The target is an acyl carrier protein from Streptomyces: MSTIKEQVIQLIATQLGVKEQEVTPEKSLVDDLGADSEDTLELKVVLEDHFGIVIPDEEAERIRTVQHAINYAMASR

The starting antibody Fv, numbered sequentially along each chain, is: VH: EVQLVESGGGLVKPGGSLKLSCAASGFTVSDYSMSWVRQSPEKRLEWVATIRSSGGSTYYPDSVKGRFTISRDNAKNTLYLQMSSLRSDDTAIYYCTRAENGSASLGYWGQGTILTVSS VL: DIVVTQSPKFMSTSAGDRVSITCKARQDVFSLLNWYQQKPGQSPKLLIYRASYRYTGVPDRFTGSGSGTDFTLTISSVQSEDVADYFCQQKIAYRLTFGAGTKLELK

The structures and binding effects described here may be plausible, but all are computed rather than measured.

With the substitution light A93V, in CDR-L3, predicted binding is reduced. The alanine only grazes target T14 and Q15, whereas valine rests against T14, and heavy S54 comes to lie against target D36. The added contact brings no benefit, perhaps because a branched side chain fits poorly here. The starting design remains the template.

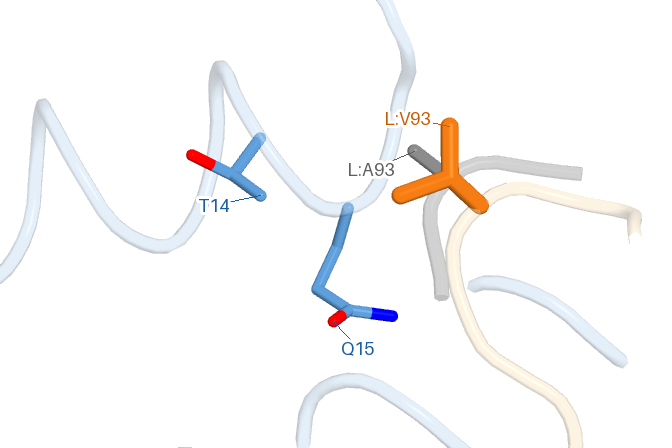
Light A93V near target T14 and Q15, with the old side chain gray, the new one orange and target residues blue. Throughout, dashed lines are the polar contacts of just the one model drawn; the discussion ignores those that don't recur across predictions.

Heavy A99P and heavy S105D, together in CDR-H3, greatly reduce predicted binding. Both original residues lie at the fringe of target E38, and the mutant cannot be placed reliably on the target. Proline may distort the loop, or aspartate may repel the glutamate, but the pair does not separate these possibilities.

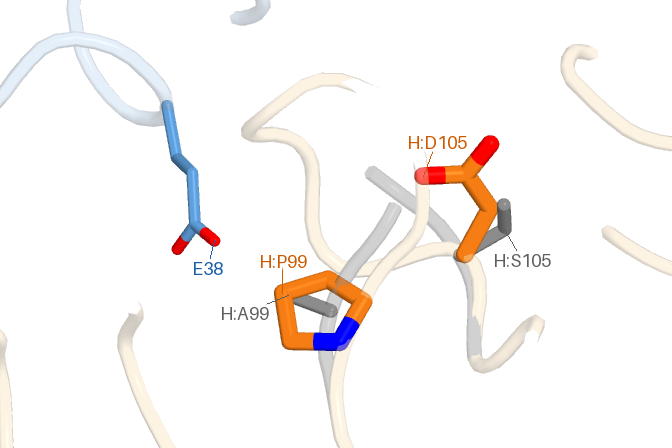
Heavy A99P and heavy S105D with target E38.

When heavy A104R is combined with light Y94K, predicted binding is sharply reduced. In the template, heavy A104 sits against target E42, while light Y94, in CDR-L3, lies on target L16 and hydrogen-bonds to D39. The mutant yields no dependable model of the complex, so positive charge near acidic residues is evidently no guarantee of a fit.

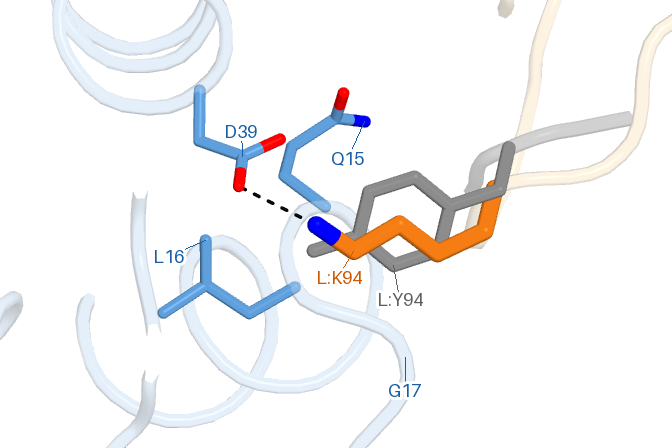
Light Y94K with target Q15, L16, G17 and D39.

Light Y53R, in CDR-L2, leaves predicted binding essentially unchanged. The tyrosine has no consistent partner, and arginine forms a salt bridge with target D49. However, light L32 loses its contact with target V45, and light K91 its bridge to target E38, which may offset the gain. The tyrosine stays.

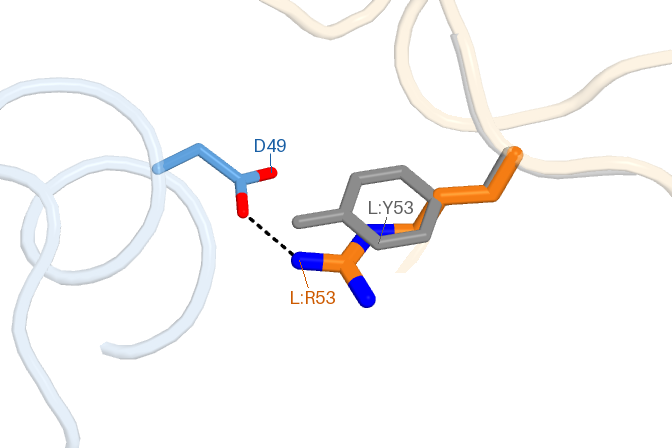
Light Y53R and target D49, with the old binder superposed on the new pose.

For heavy A99S, predicted binding is about the same. A hydroxyl turns the marginal contact with target E38 into a hydrogen bond, possibly worth little more than the bonds to water it displaces. The template is retained.

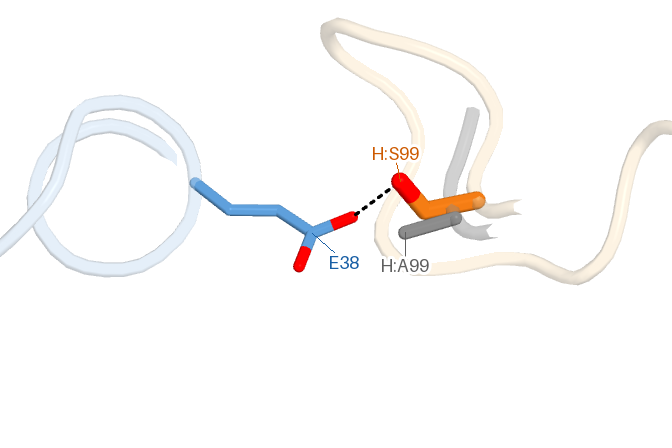
Heavy A99S beside target E38.

The CDR-L1 substitution light F30L causes a large reduction in predicted binding. Phenylalanine lies across the helical target residues L11, V46 and D49, and with leucine no trustworthy arrangement emerges. Hydrophobicity alone seems insufficient, and the patch probably needs the breadth of the ring.

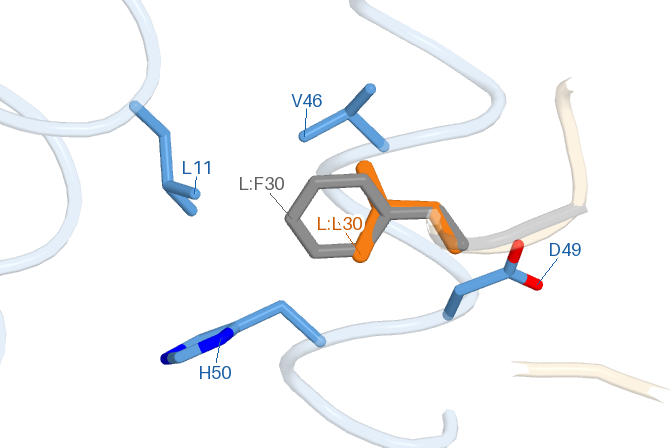
Light F30L, superposed on the earlier design's pose, with target L11, V46, D49 and H50.

Light Y94H improves predicted binding. Histidine preserves the tyrosine's contact with target L16 and its hydrogen bond to D39, and adds a hydrogen bond to the backbone of target Q15. A compact ring with two polar nitrogens appears well suited to this mixed surface. This mutant becomes the template.

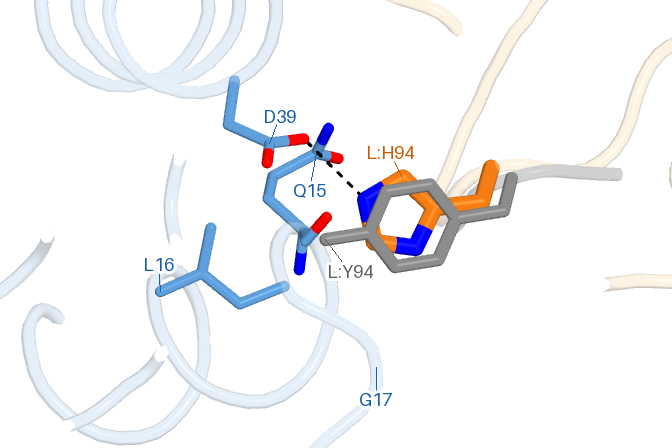
Light Y94H with target Q15, L16, G17 and D39.

On pairing light S31T with light A93G, predicted binding is improved. In CDR-L1, threonine keeps a side-chain hydrogen bond to target D49 and nestles against it, though the serine's backbone bond is lost. Where alanine leaned on target T14, glycine makes a backbone-to-backbone hydrogen bond, plausibly by allowing a closer approach.

The binder also shifts, so that heavy S33 and S53 gain hydrogen bonds to target E38. Contacts lapse between heavy A104 and target E42, light F30 and target D49, and light L32 and target V45. Neither substitution can be credited alone, and both enter the template.

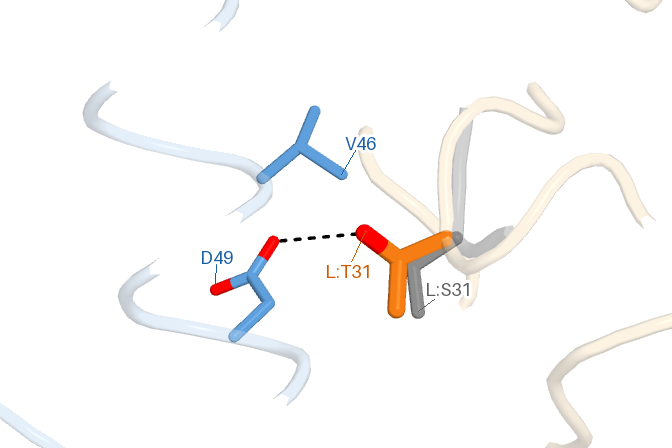
Light S31T with target V46 and D49, the old binder superposed on the new pose.

Heavy N101L, in CDR-H3, with light V29I, in CDR-L1, gives improved predicted binding. Before and after, heavy position 101 only skims target E38 and L41, and light position 29 only skims target T14. The contacts do not explain the result. Both substitutions are carried forward.

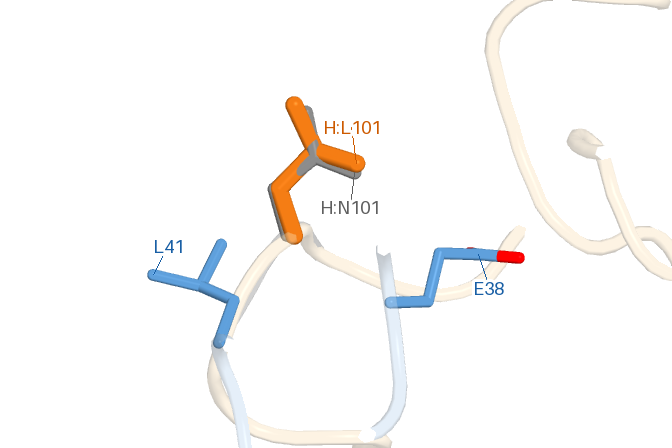
Heavy N101L near target E38 and L41.

With light G93M, predicted binding is greatly reduced. The backbone hydrogen bond to target T14 disappears, methionine meets the target's loop residue G17, and light F30 gains contact with target V46. The side chain probably disturbs the close seating that glycine permits.

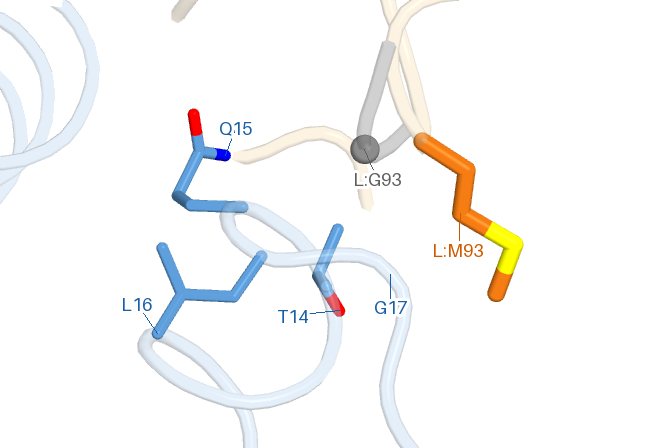
Light G93M with target T14, Q15, L16 and G17.

Heavy Y32R, in CDR-H1, together with light G93N, also reduces predicted binding by a wide margin. Arginine, like the tyrosine before it, hardly reaches target E38. Asparagine repeats the methionine pattern: it loses the bond to target T14 and meets G17, while light F30 touches target V46. The resemblance points to light position 93, although the arginine may contribute.

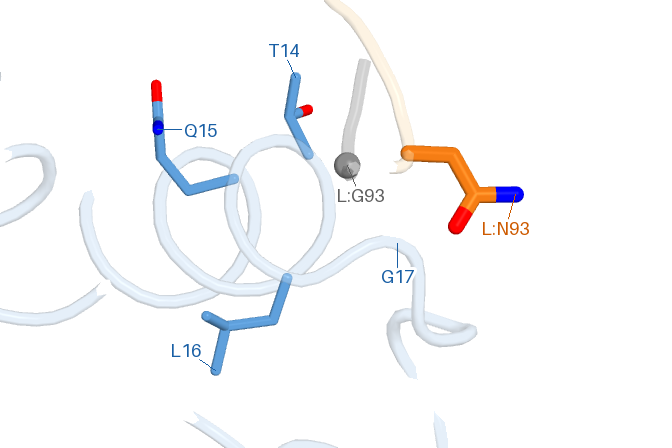
Light G93N with target T14, Q15, L16 and G17.

A steep reduction in predicted binding accompanies heavy R52V and light Y53W. Heavy R52, in CDR-H2, forms salt bridges with target D36, E38, D39 and E42, whereas valine merely brushes D36. Heavy S53 also loses its backbone bond to target E38. Light Y53, which in this template hydrogen-bonds to target D49, gives way to a tryptophan that scarcely reaches it. Leaving the acidic cluster without its counter-charge is probably the larger cost, though it is not tested alone.

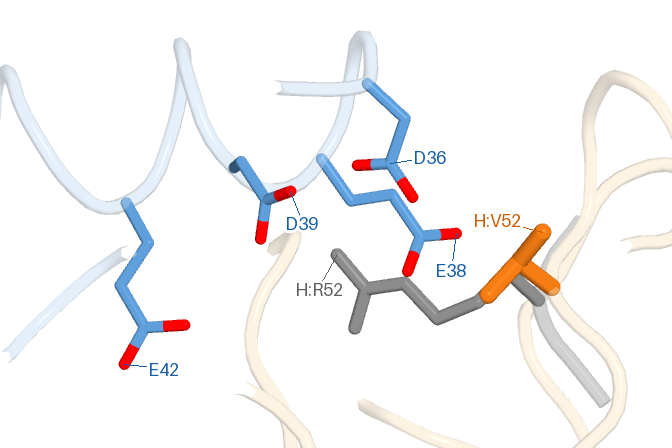
Heavy R52V with target D36, E38, D39 and E42.

Light R50D, in CDR-L2, strongly reduces predicted binding. Arginine lies along target V45 and forms a salt bridge with D49. Aspartate instead brings a negative charge close to D49, and light T31 loses its hydrogen bond to that residue. Repulsion in place of attraction is the likely cause.

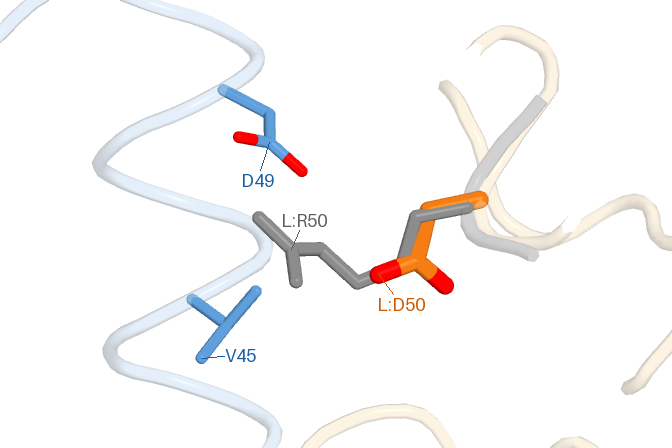
Light R50D with target V45 and D49.

For light Y53G, predicted binding is reduced. The hydrogen bond to target D49 goes, and glycine makes no lasting contact. Since arginine was tolerated here in an earlier template, what seems to matter is a polar group that can reach the aspartate.

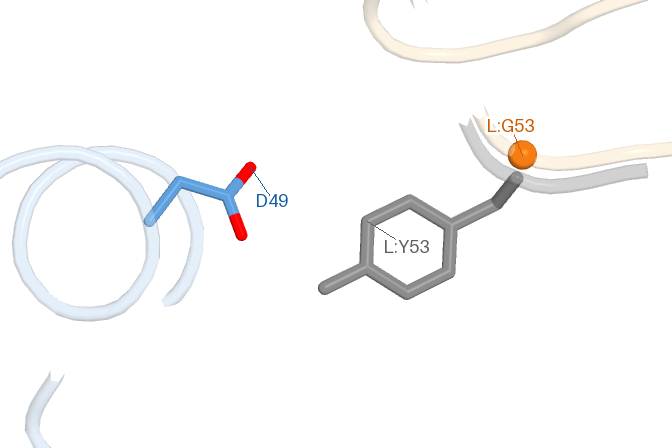
Light Y53G and target D49.

Combining heavy A104V with light G93Q leaves predicted binding much reduced. Valine settles against target E42, which alanine only grazes in this template. Glutamine keeps the backbone bond to target T14 but presses on G17. Light F30 again meets target V46, and light H94 loses its bond to target D39. Preserving the T14 bond is thus not enough. Bulk at light position 93 is a plausible cause, but the valine cannot be excluded.

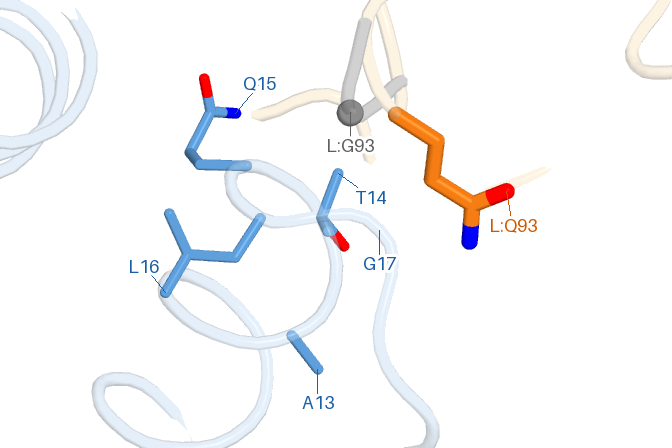
Light G93Q with target A13, T14, Q15, L16 and G17.

After light D28G, in CDR-L1, predicted binding is effectively unchanged. Both residues make only glancing contact with target T14, which suggests that this side chain contributes little. The template keeps its aspartate.

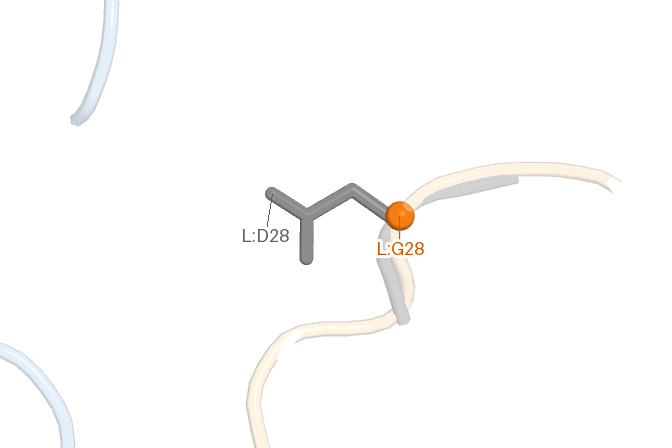
Light D28G, with no target residue close enough to be drawn.

The best design carries heavy N101L and light V29I, S31T, A93G and Y94H. Its interface is modelled with confidence, and its predicted binding is greatly improved over the start.

Its sequence is: VH: EVQLVESGGGLVKPGGSLKLSCAASGFTVSDYSMSWVRQSPEKRLEWVATIRSSGGSTYYPDSVKGRFTISRDNAKNTLYLQMSSLRSDDTAIYYCTRAELGSASLGYWGQGTILTVSS VL: DIVVTQSPKFMSTSAGDRVSITCKARQDIFTLLNWYQQKPGQSPKLLIYRASYRYTGVPDRFTGSGSGTDFTLTISSVQSEDVADYFCQQKIGHRLTFGAGTKLELK

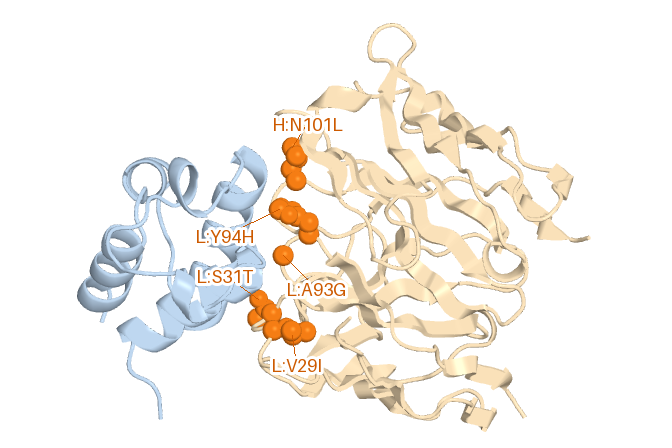
The final complex, with the target pale blue, the binder pale orange and side chains that differ from the start as orange spheres.

Against this largely helical, acidic surface, the predictions favor well-placed positive charges supported by hydrogen-bond donors. Heavy R52 serves the cluster of target D36, E38, D39 and E42, aided by heavy S33 and S53 at E38, light H94 at D39 and light K91 at E42. Target D49 is best met by arginine at light position 50, with the hydroxyls of light T31 and Y53 alongside.

The predictions also favor an aromatic ring at light position 30, which finally lies against target Q10, L11, T14 and H50, while light L32 covers target V46. At light position 93 they favor glycine, whose backbone pairs with target T14. They disfavor larger side chains there, a smaller aliphatic residue in place of light F30, negative charge facing target D49, and removal of the groups that pair with the target's carboxylates. An added charge or contact appears useful only when the surrounding fit is preserved.